Side-chain chemistry of a minibinder against DinB

The binder covered a surface of the damage-inducible protein DinB where helices presented tryptophans, histidines and an arginine. Neighbouring loops offered a methionine, aromatic rings and exposed backbone.

Target sequence: MFQGSMPQLMAAYNQWQNQQVYAAAAQLSAEQLQAERGAFFGSIQRTLDHILWGDLIWLSRFTGEKLVSSPASEPLFTDFAQLHEARIAMDQRILHWADGLTFEWLQEPITWTSQMYGFTQTIPRWVQVQHLFNHQTHHRGQVGTLLKQLGVDVGITDIPMLPMLNEV

Starting binder, with 63 residues and three helices: SYSPEEMEALEALFRALRERLRELKADPGATPEEIKAVIKALDKVGPITGNEEDAYDAYLLSQ

The two are predicted to dock like this:
């Protein structure tokens, strides 16, 4: 029976989902992956790249380590295979990071400011952590729709179906 | 590289684009195309003016 934290669960779920989505996307040609399809980030590949970019930004904010220096409007990768390798590495990194989180740290209030949207708020750290995972899920939903329109299914998305939850 | 006068103008531009984004986000009549154009401009100007962290939120919190 699973005995870990919610961040550990969500890290494992997101890895499992990314494996499914990238396996589905890998069935497509480079032209199909890059074609404009009306998503907010345009294409399947640009949307997947944005998910990775978002992970780098949030994780750098949580750890204090600078993990990205490129603008969001420029892709991290133009080559899908390189993006896929980076996704795999990032999922391992998020799993390791989630294993190191403590209940005390997750409960710590943090005051943060977005100058872009003109707000300051004080919230527990776990709210921002949950947003990292929610941001992934949101954009994977966009990718899943685009893949389905191309006749490619991403598989099961329900958290309770995560294989890890059925282990001894 | 940019002169001091050019940097001042770019910083003023960044602030104006940021205010424009806030206006568009509050406007139910704003189009996705209008919002994307402003966000793209912010992303271009942000690194030049040392505002890249602020500019990241334009993409990260918009969708």
């Amino acid at each position: 029976m699973f005995q870990g934290s919610m961040p550990q669960l969500m890290a494992a779920y997101n890895q499992w989902q990314n494996q499914q989505v990238y396996a589905a996307a890998a069935q497509l040609s480079a032209e199909q992956l890059q074609a404009e399809r009306g998503a907010f980030f345009g294409s399947i590949q640009r949307t997947l790249d944005h998910i990775l970019w978002g992970d780098l930004i949030w994780l750098s904010r949580f750890t204090g380590e600078k993990l990205v220096s490129s603008p969001a409007s420029e892709p991290l990768f133009t080559d899908f295979a390189q993006l896929h390798e980076a996704r795999i590495a990032m999922d391992q990194r998020i799993l390791h990071w989630a294993d190191g989180l403590t209940f005390e740290w997750l409960q710590e209030p943090i005051t943060w400011t977005s100058q872009m949207y003109g707000f300051t708020q004080t919230i527990p750290r776990w709210v921002q952590v949950q947003h990292l995972f929610n941001h992934q899920t949101h954009h994977r939903g966009q990718v899943g729709t685009l893949l389905k329109q191309l006749g490619v299914d991403v598989g099961i998305t329900d958290i309770p179906m995560l294989p890890m939850l059925n282990e001894v | 590289s940019y002169s001091p006068e050019e940097m001042e103008a770019l910083e003023a531009l960044f602030r104006a684009l940021r205010e424009r984004l806030r206006e568009l986000k509050a406007d139910p009549g704003a189009t996705p195309e209008e919002i994307k154009a402003v966000i793209k401009a912010l992303d271009k100007v942000g690194p030049i003016t040392g505002n890249e962290e602020d500019a990241y939120d334009a993409y990260l919190l918009s969708q």

All structures and effects on binding here were computed predictions, with no laboratory measurement behind them. Each candidate was made from and compared with the reference, the best design so far. Mutations were always in the binder.

Relative to the starting reference, aspartate 57 to lysine, in helix 3, made the predicted interaction weaker. Asp57 had formed a salt bridge with target Arg61, hydrogen-bonded to target Ser114 and rested against target Met116. The variant could not be placed reliably, perhaps because lysine brought positive charge toward the arginine.

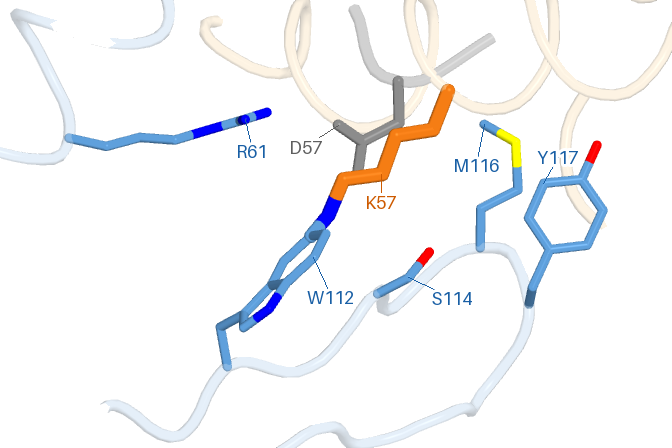
Aspartate 57 (gray) to lysine (orange), with target residues including Arg61, Ser114 and Met116 in blue. These views use one predicted model apiece and draw its polar contacts as dashes; the text counts only contacts that most of the models share.

With aspartate 57 to isoleucine, the modelled binder held the target less firmly. Its placement was uncertain, but a hydrocarbon side chain could supply neither the salt bridge nor the hydrogen bond, a likely reason for the loss.

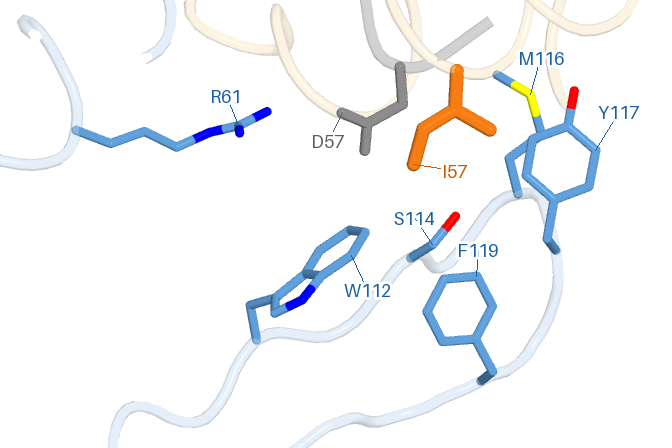
Aspartate 57 to isoleucine, with target Arg61, Ser114 and Met116.

What arginine 22 to serine in helix 1 and glutamine 63 to threonine in the tail did together was leave predicted binding about as it was. Ser22 lost the arginine's hydrogen bonds to the backbone of target Gln115 and Met116. Gln63 had hydrogen-bonded to target His138 and Gln142, whereas Thr63 only grazed target Phe40 and His138. Those bonds seemed dispensable, but the reference stayed unchanged.

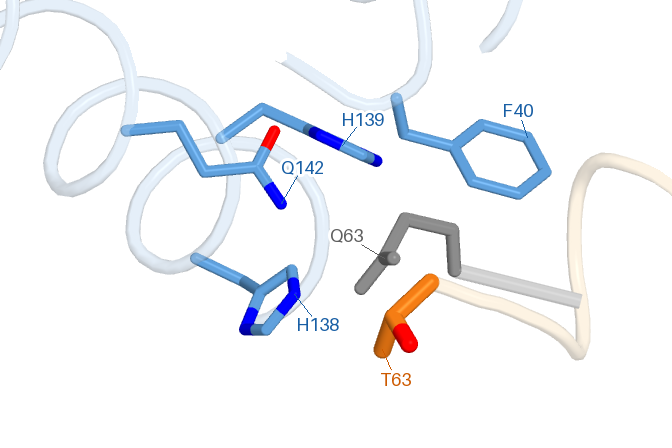
Glutamine 63 to threonine, with target Phe40, His138, His139 and Gln142.

Given aspartate 43 to lysine, in helix 2, the candidate was expected to fall short of the reference. Asp43 had lain against the target's Pro71 to Ser73 loop, hydrogen-bonding to its backbone and the serine side chain. No dependable binding geometry emerged, plausibly because lysine's side chain cannot accept hydrogen bonds.

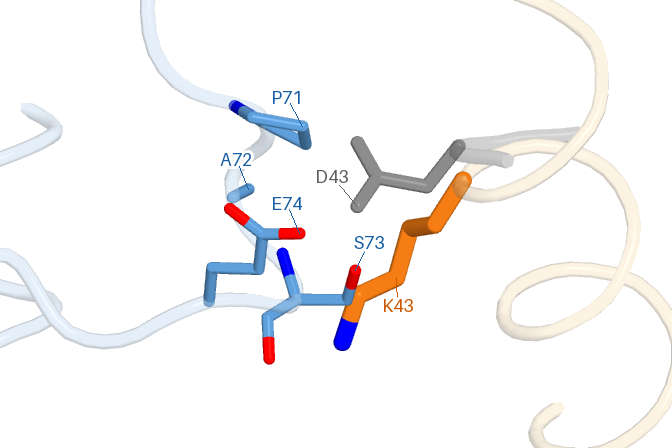
Aspartate 43 to lysine, overlaid on the reference pose, with target Pro71 through Glu74.

Compared with the reference, aspartate 57 to glutamate weakened the predicted interaction. The charge was preserved, yet the binder's position became uncertain. Meeting both Arg61 and Ser114 of the target apparently required aspartate's shorter reach as well.

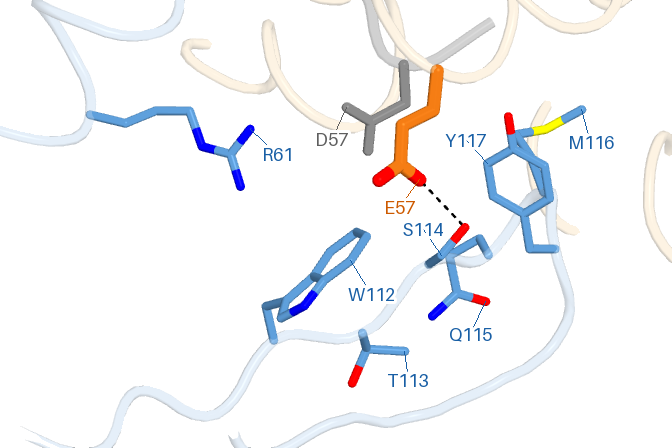
Aspartate 57 to glutamate, with target Arg61, Ser114 and Met116.

With proline 32 to aspartate, in helix 2, the binder was predicted to hold the target more firmly. Pro32 had made no lasting contact, whereas Asp32 settled against target Phe40. That added contact may have explained the gain, and this candidate became the reference.

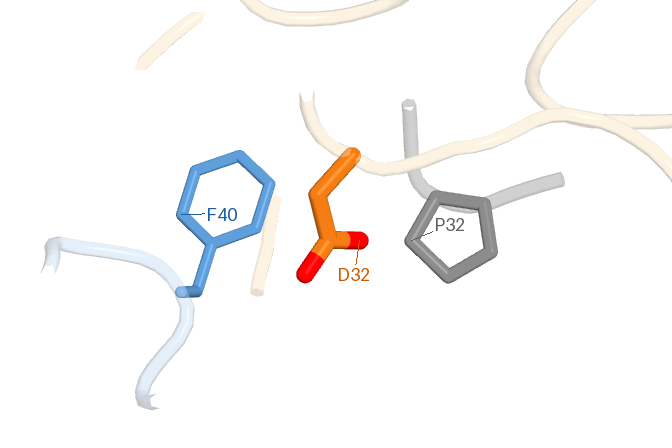
Proline 32 to aspartate, with target Phe40.

What leucine 21 to phenylalanine did, in helix 1, was boost predicted binding greatly. In the reference, Leu21 had packed against target Met116, while Phe21 reached target Tyr117 too. The broader ring probably covered this hydrophobic patch better. The mutation was carried forward.

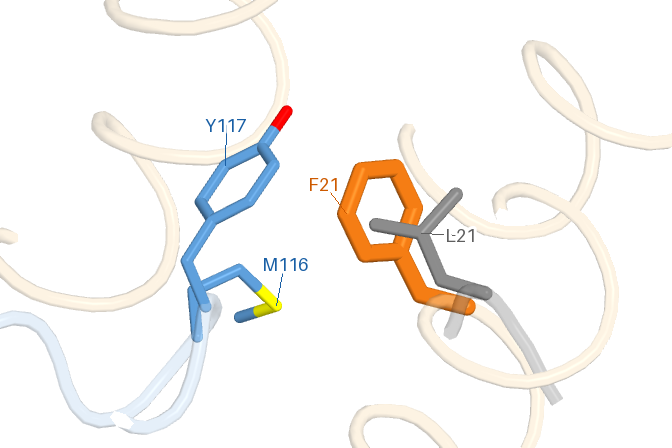
Leucine 21 to phenylalanine, with target Met116 and Tyr117.

Given glutamate 52 to aspartate, in helix 3, the candidate was expected to roughly equal the reference. Glu52 had only brushed target Lys66, so losing that contact with a shorter side chain presumably cost little. Glutamate was retained.

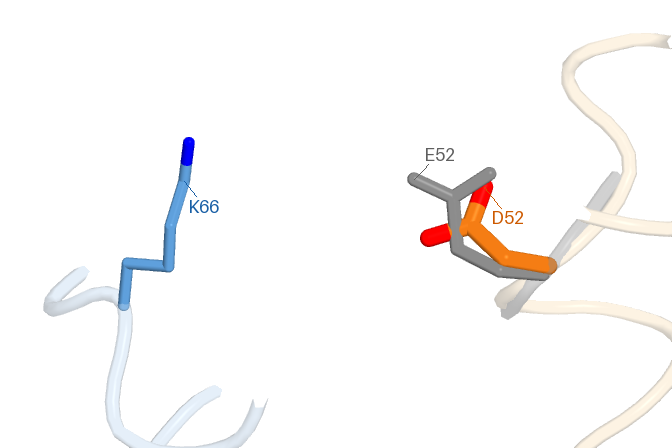
Glutamate 52 to aspartate, with target Lys66.

Relative to the reference, leucine 61 to valine, just beyond helix 3, made the computed interaction weaker. Leu61 had nestled among target Trp58, Trp112, Tyr117 and Phe119, of which valine reached only Tyr117. It seemed too short to fill this aromatic pocket, and leucine stayed.

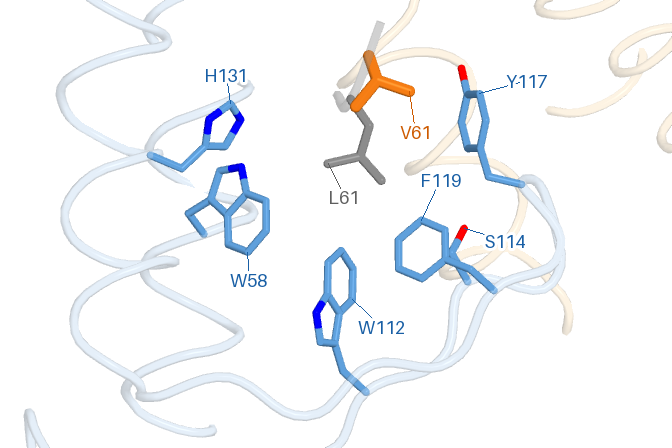
Leucine 61 to valine, with target Trp58, Trp112, Tyr117 and Phe119.

With lysine 25 to methionine, in helix 1, the modelled binder held the target far less firmly. Both side chains merely skimmed target Tyr117, so their own contacts did not explain the drop. Changes elsewhere may have contributed, including a lost hydrogen bond from the backbone of binder Ala58 to that tyrosine.

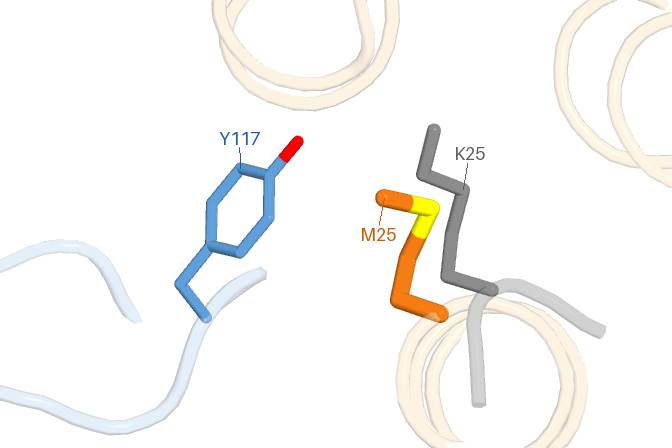
Lysine 25 to methionine, with target Tyr117.

The effect of isoleucine 35 to tryptophan, in helix 2, was to reduce predicted binding sharply. Ile35 had lightly touched target Phe40, whereas Trp35 found no stable partner on the target. Binder Asp32 also lost target Phe40, and binder Lys40 lost target Ser73, suggesting that the bulky ring disturbed the seating of the helix.

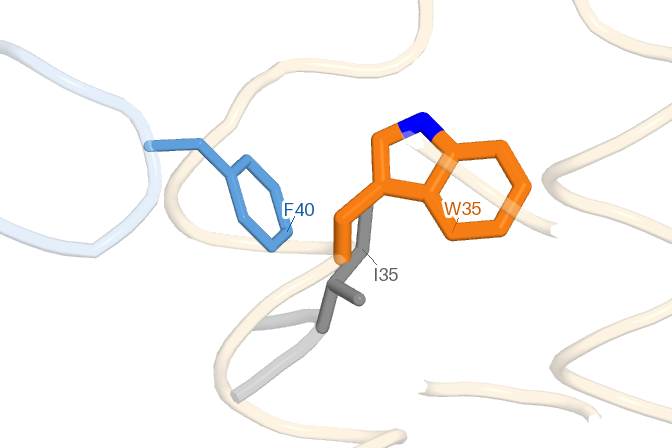
Isoleucine 35 to tryptophan, with target Phe40.

Given aspartate 43 to tyrosine, the candidate was expected to fall far short of the reference. No trustworthy arrangement of the complex was found. Like lysine, tyrosine probably could not reproduce the compact carboxylate's hydrogen bonds to target Ala72 and Ser73.

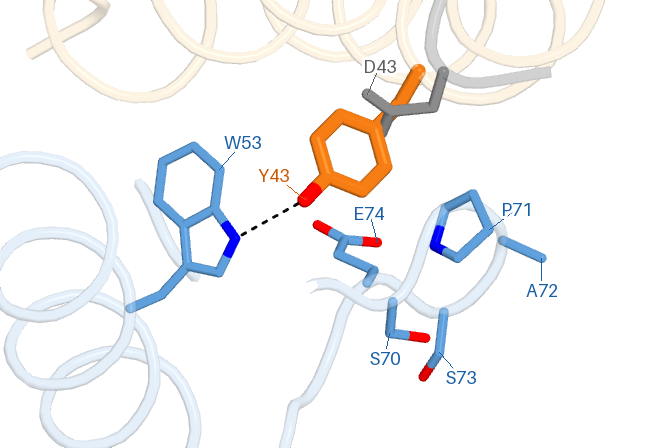
Aspartate 43 to tyrosine, with target Trp53 and Ser70 through Glu74.

Relative to the reference, alanine 55 to valine and tyrosine 59 to arginine, both in helix 3, made the predicted interaction stronger. Val55 kept a marginal contact with target Met116 and added another with target Ala72. Like the tyrosine, Arg59 lay against target Phe41 and Trp53, but it also hydrogen-bonded to target His50 and the backbone of target Ala72 and Glu74. A long stem with a polar tip plausibly suited this mixed site, although neither mutation was tested alone. Both entered the reference.

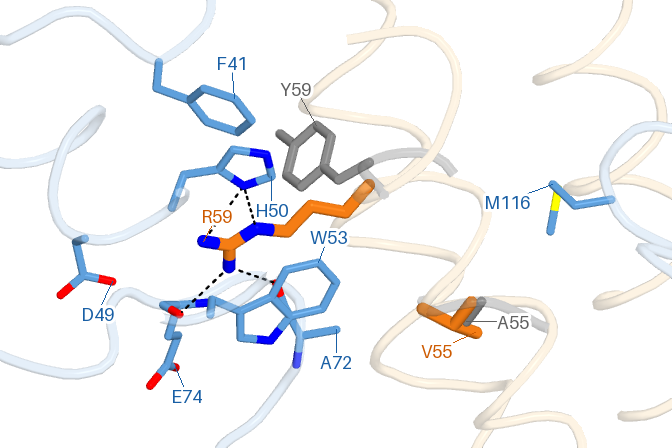
Tyrosine 59 to arginine and alanine 55 to valine, with target Phe41, His50, Trp53, Ala72, Glu74 and Met116.

With lysine 36 to phenylalanine, in helix 2, the binder was predicted to hold the target less firmly. The ring packed against target Phe40 and Phe41 but gave up lysine's hydrogen bond to the Phe40 backbone, and binder Ile35 lost its packing there. The added aromatic contact apparently did not compensate.

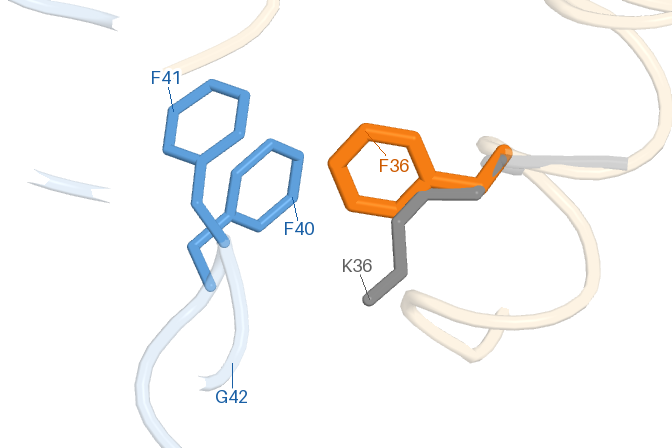
Lysine 36 to phenylalanine, with target Phe40, Phe41 and Gly42.

What aspartate 57 to tyrosine and glutamine 63 to phenylalanine did together was reduce computed binding greatly. Tyr57 hydrogen-bonded to target Arg61 but lacked the salt bridge and the bond to target Ser114. Phe63 kept contact with target Phe40, and its backbone bonded to target His139 and Gln142. Binder Arg59 lost its bonds to target His50 and Glu74. Earlier candidates made position 57 a suspect, but the two effects could not be separated.

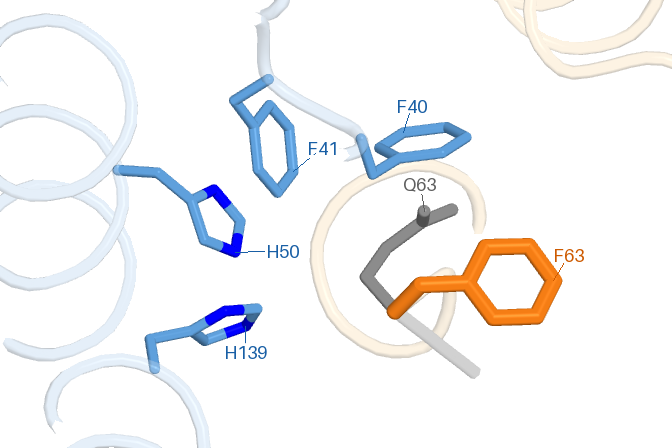
Glutamine 63 to phenylalanine, with target Phe40, Phe41, His50 and His139.

Given phenylalanine 14 to alanine, in helix 1, the candidate was expected to bind far less well than the reference. Phe14 had scarcely reached target Met116, too faint a contact for its loss to explain this. The ring may instead have supported the binder's fold, since binder Ile35 and Asp54 lost contacts with target Phe40 and Gln115, respectively.

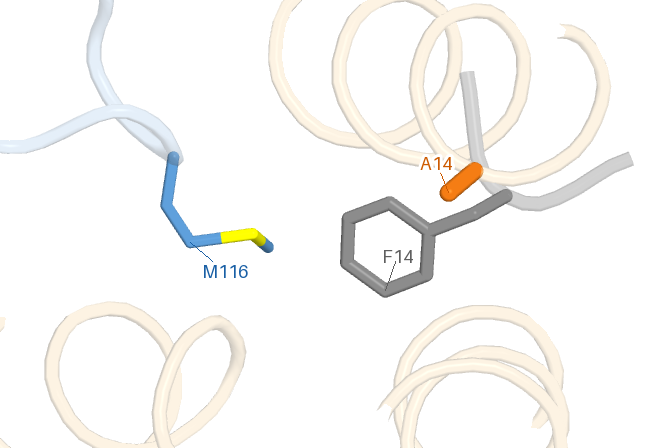
Phenylalanine 14 to alanine, with target Met116.

Compared with the reference, leucine 60 to isoleucine, in helix 3, weakened the predicted interaction. Leu60 had fitted against target Trp53, Ile57 and Trp58. Isoleucine kept only the tryptophans, and binder Arg59 lost target Phe41. Branching nearer the backbone probably suited this surface less well, so leucine remained.

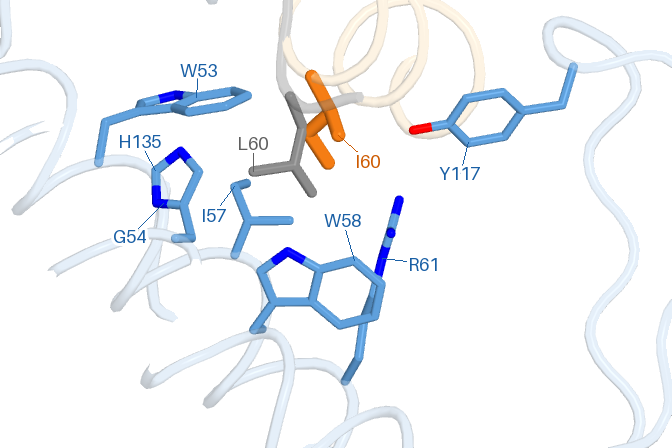
Leucine 60 to isoleucine, with target Trp53, Ile57 and Trp58.

The best design overall carried Phe21, Asp32, Val55 and Arg59. It was predicted to bind far better than the start, with a confidently modelled interface.

Final sequence: SYSPEEMEALEALFRALRERFRELKADPGATDEEIKAVIKALDKVGPITGNEEDVYDARLLSQ

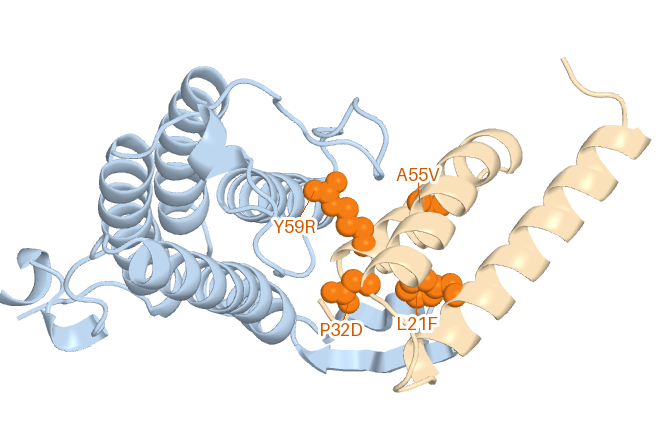
The final complex, with the target pale blue, the binder pale orange and side chains differing from the start as orange spheres.

The predictions favored a binder with aspartate at 43, facing the target's Ala72 and Ser73, and at 57, facing its Arg61 and Ser114. They favored phenylalanine at 21 over target Met116 and Tyr117, and leucines at 60 and 61 against the target's aromatic rings. Near target Phe40 they preferred binder Asp32 and Lys36, and beside target His50 an arginine at 59, tested only together with valine at 55.

They argued against replacing either anchoring aspartate, even with glutamate at 57, and against beta-branched residues at 60 or 61, tryptophan at 35 and phenylalanine at 36. They also favored keeping binder Phe14 and Lys25, despite how lightly these touched the target.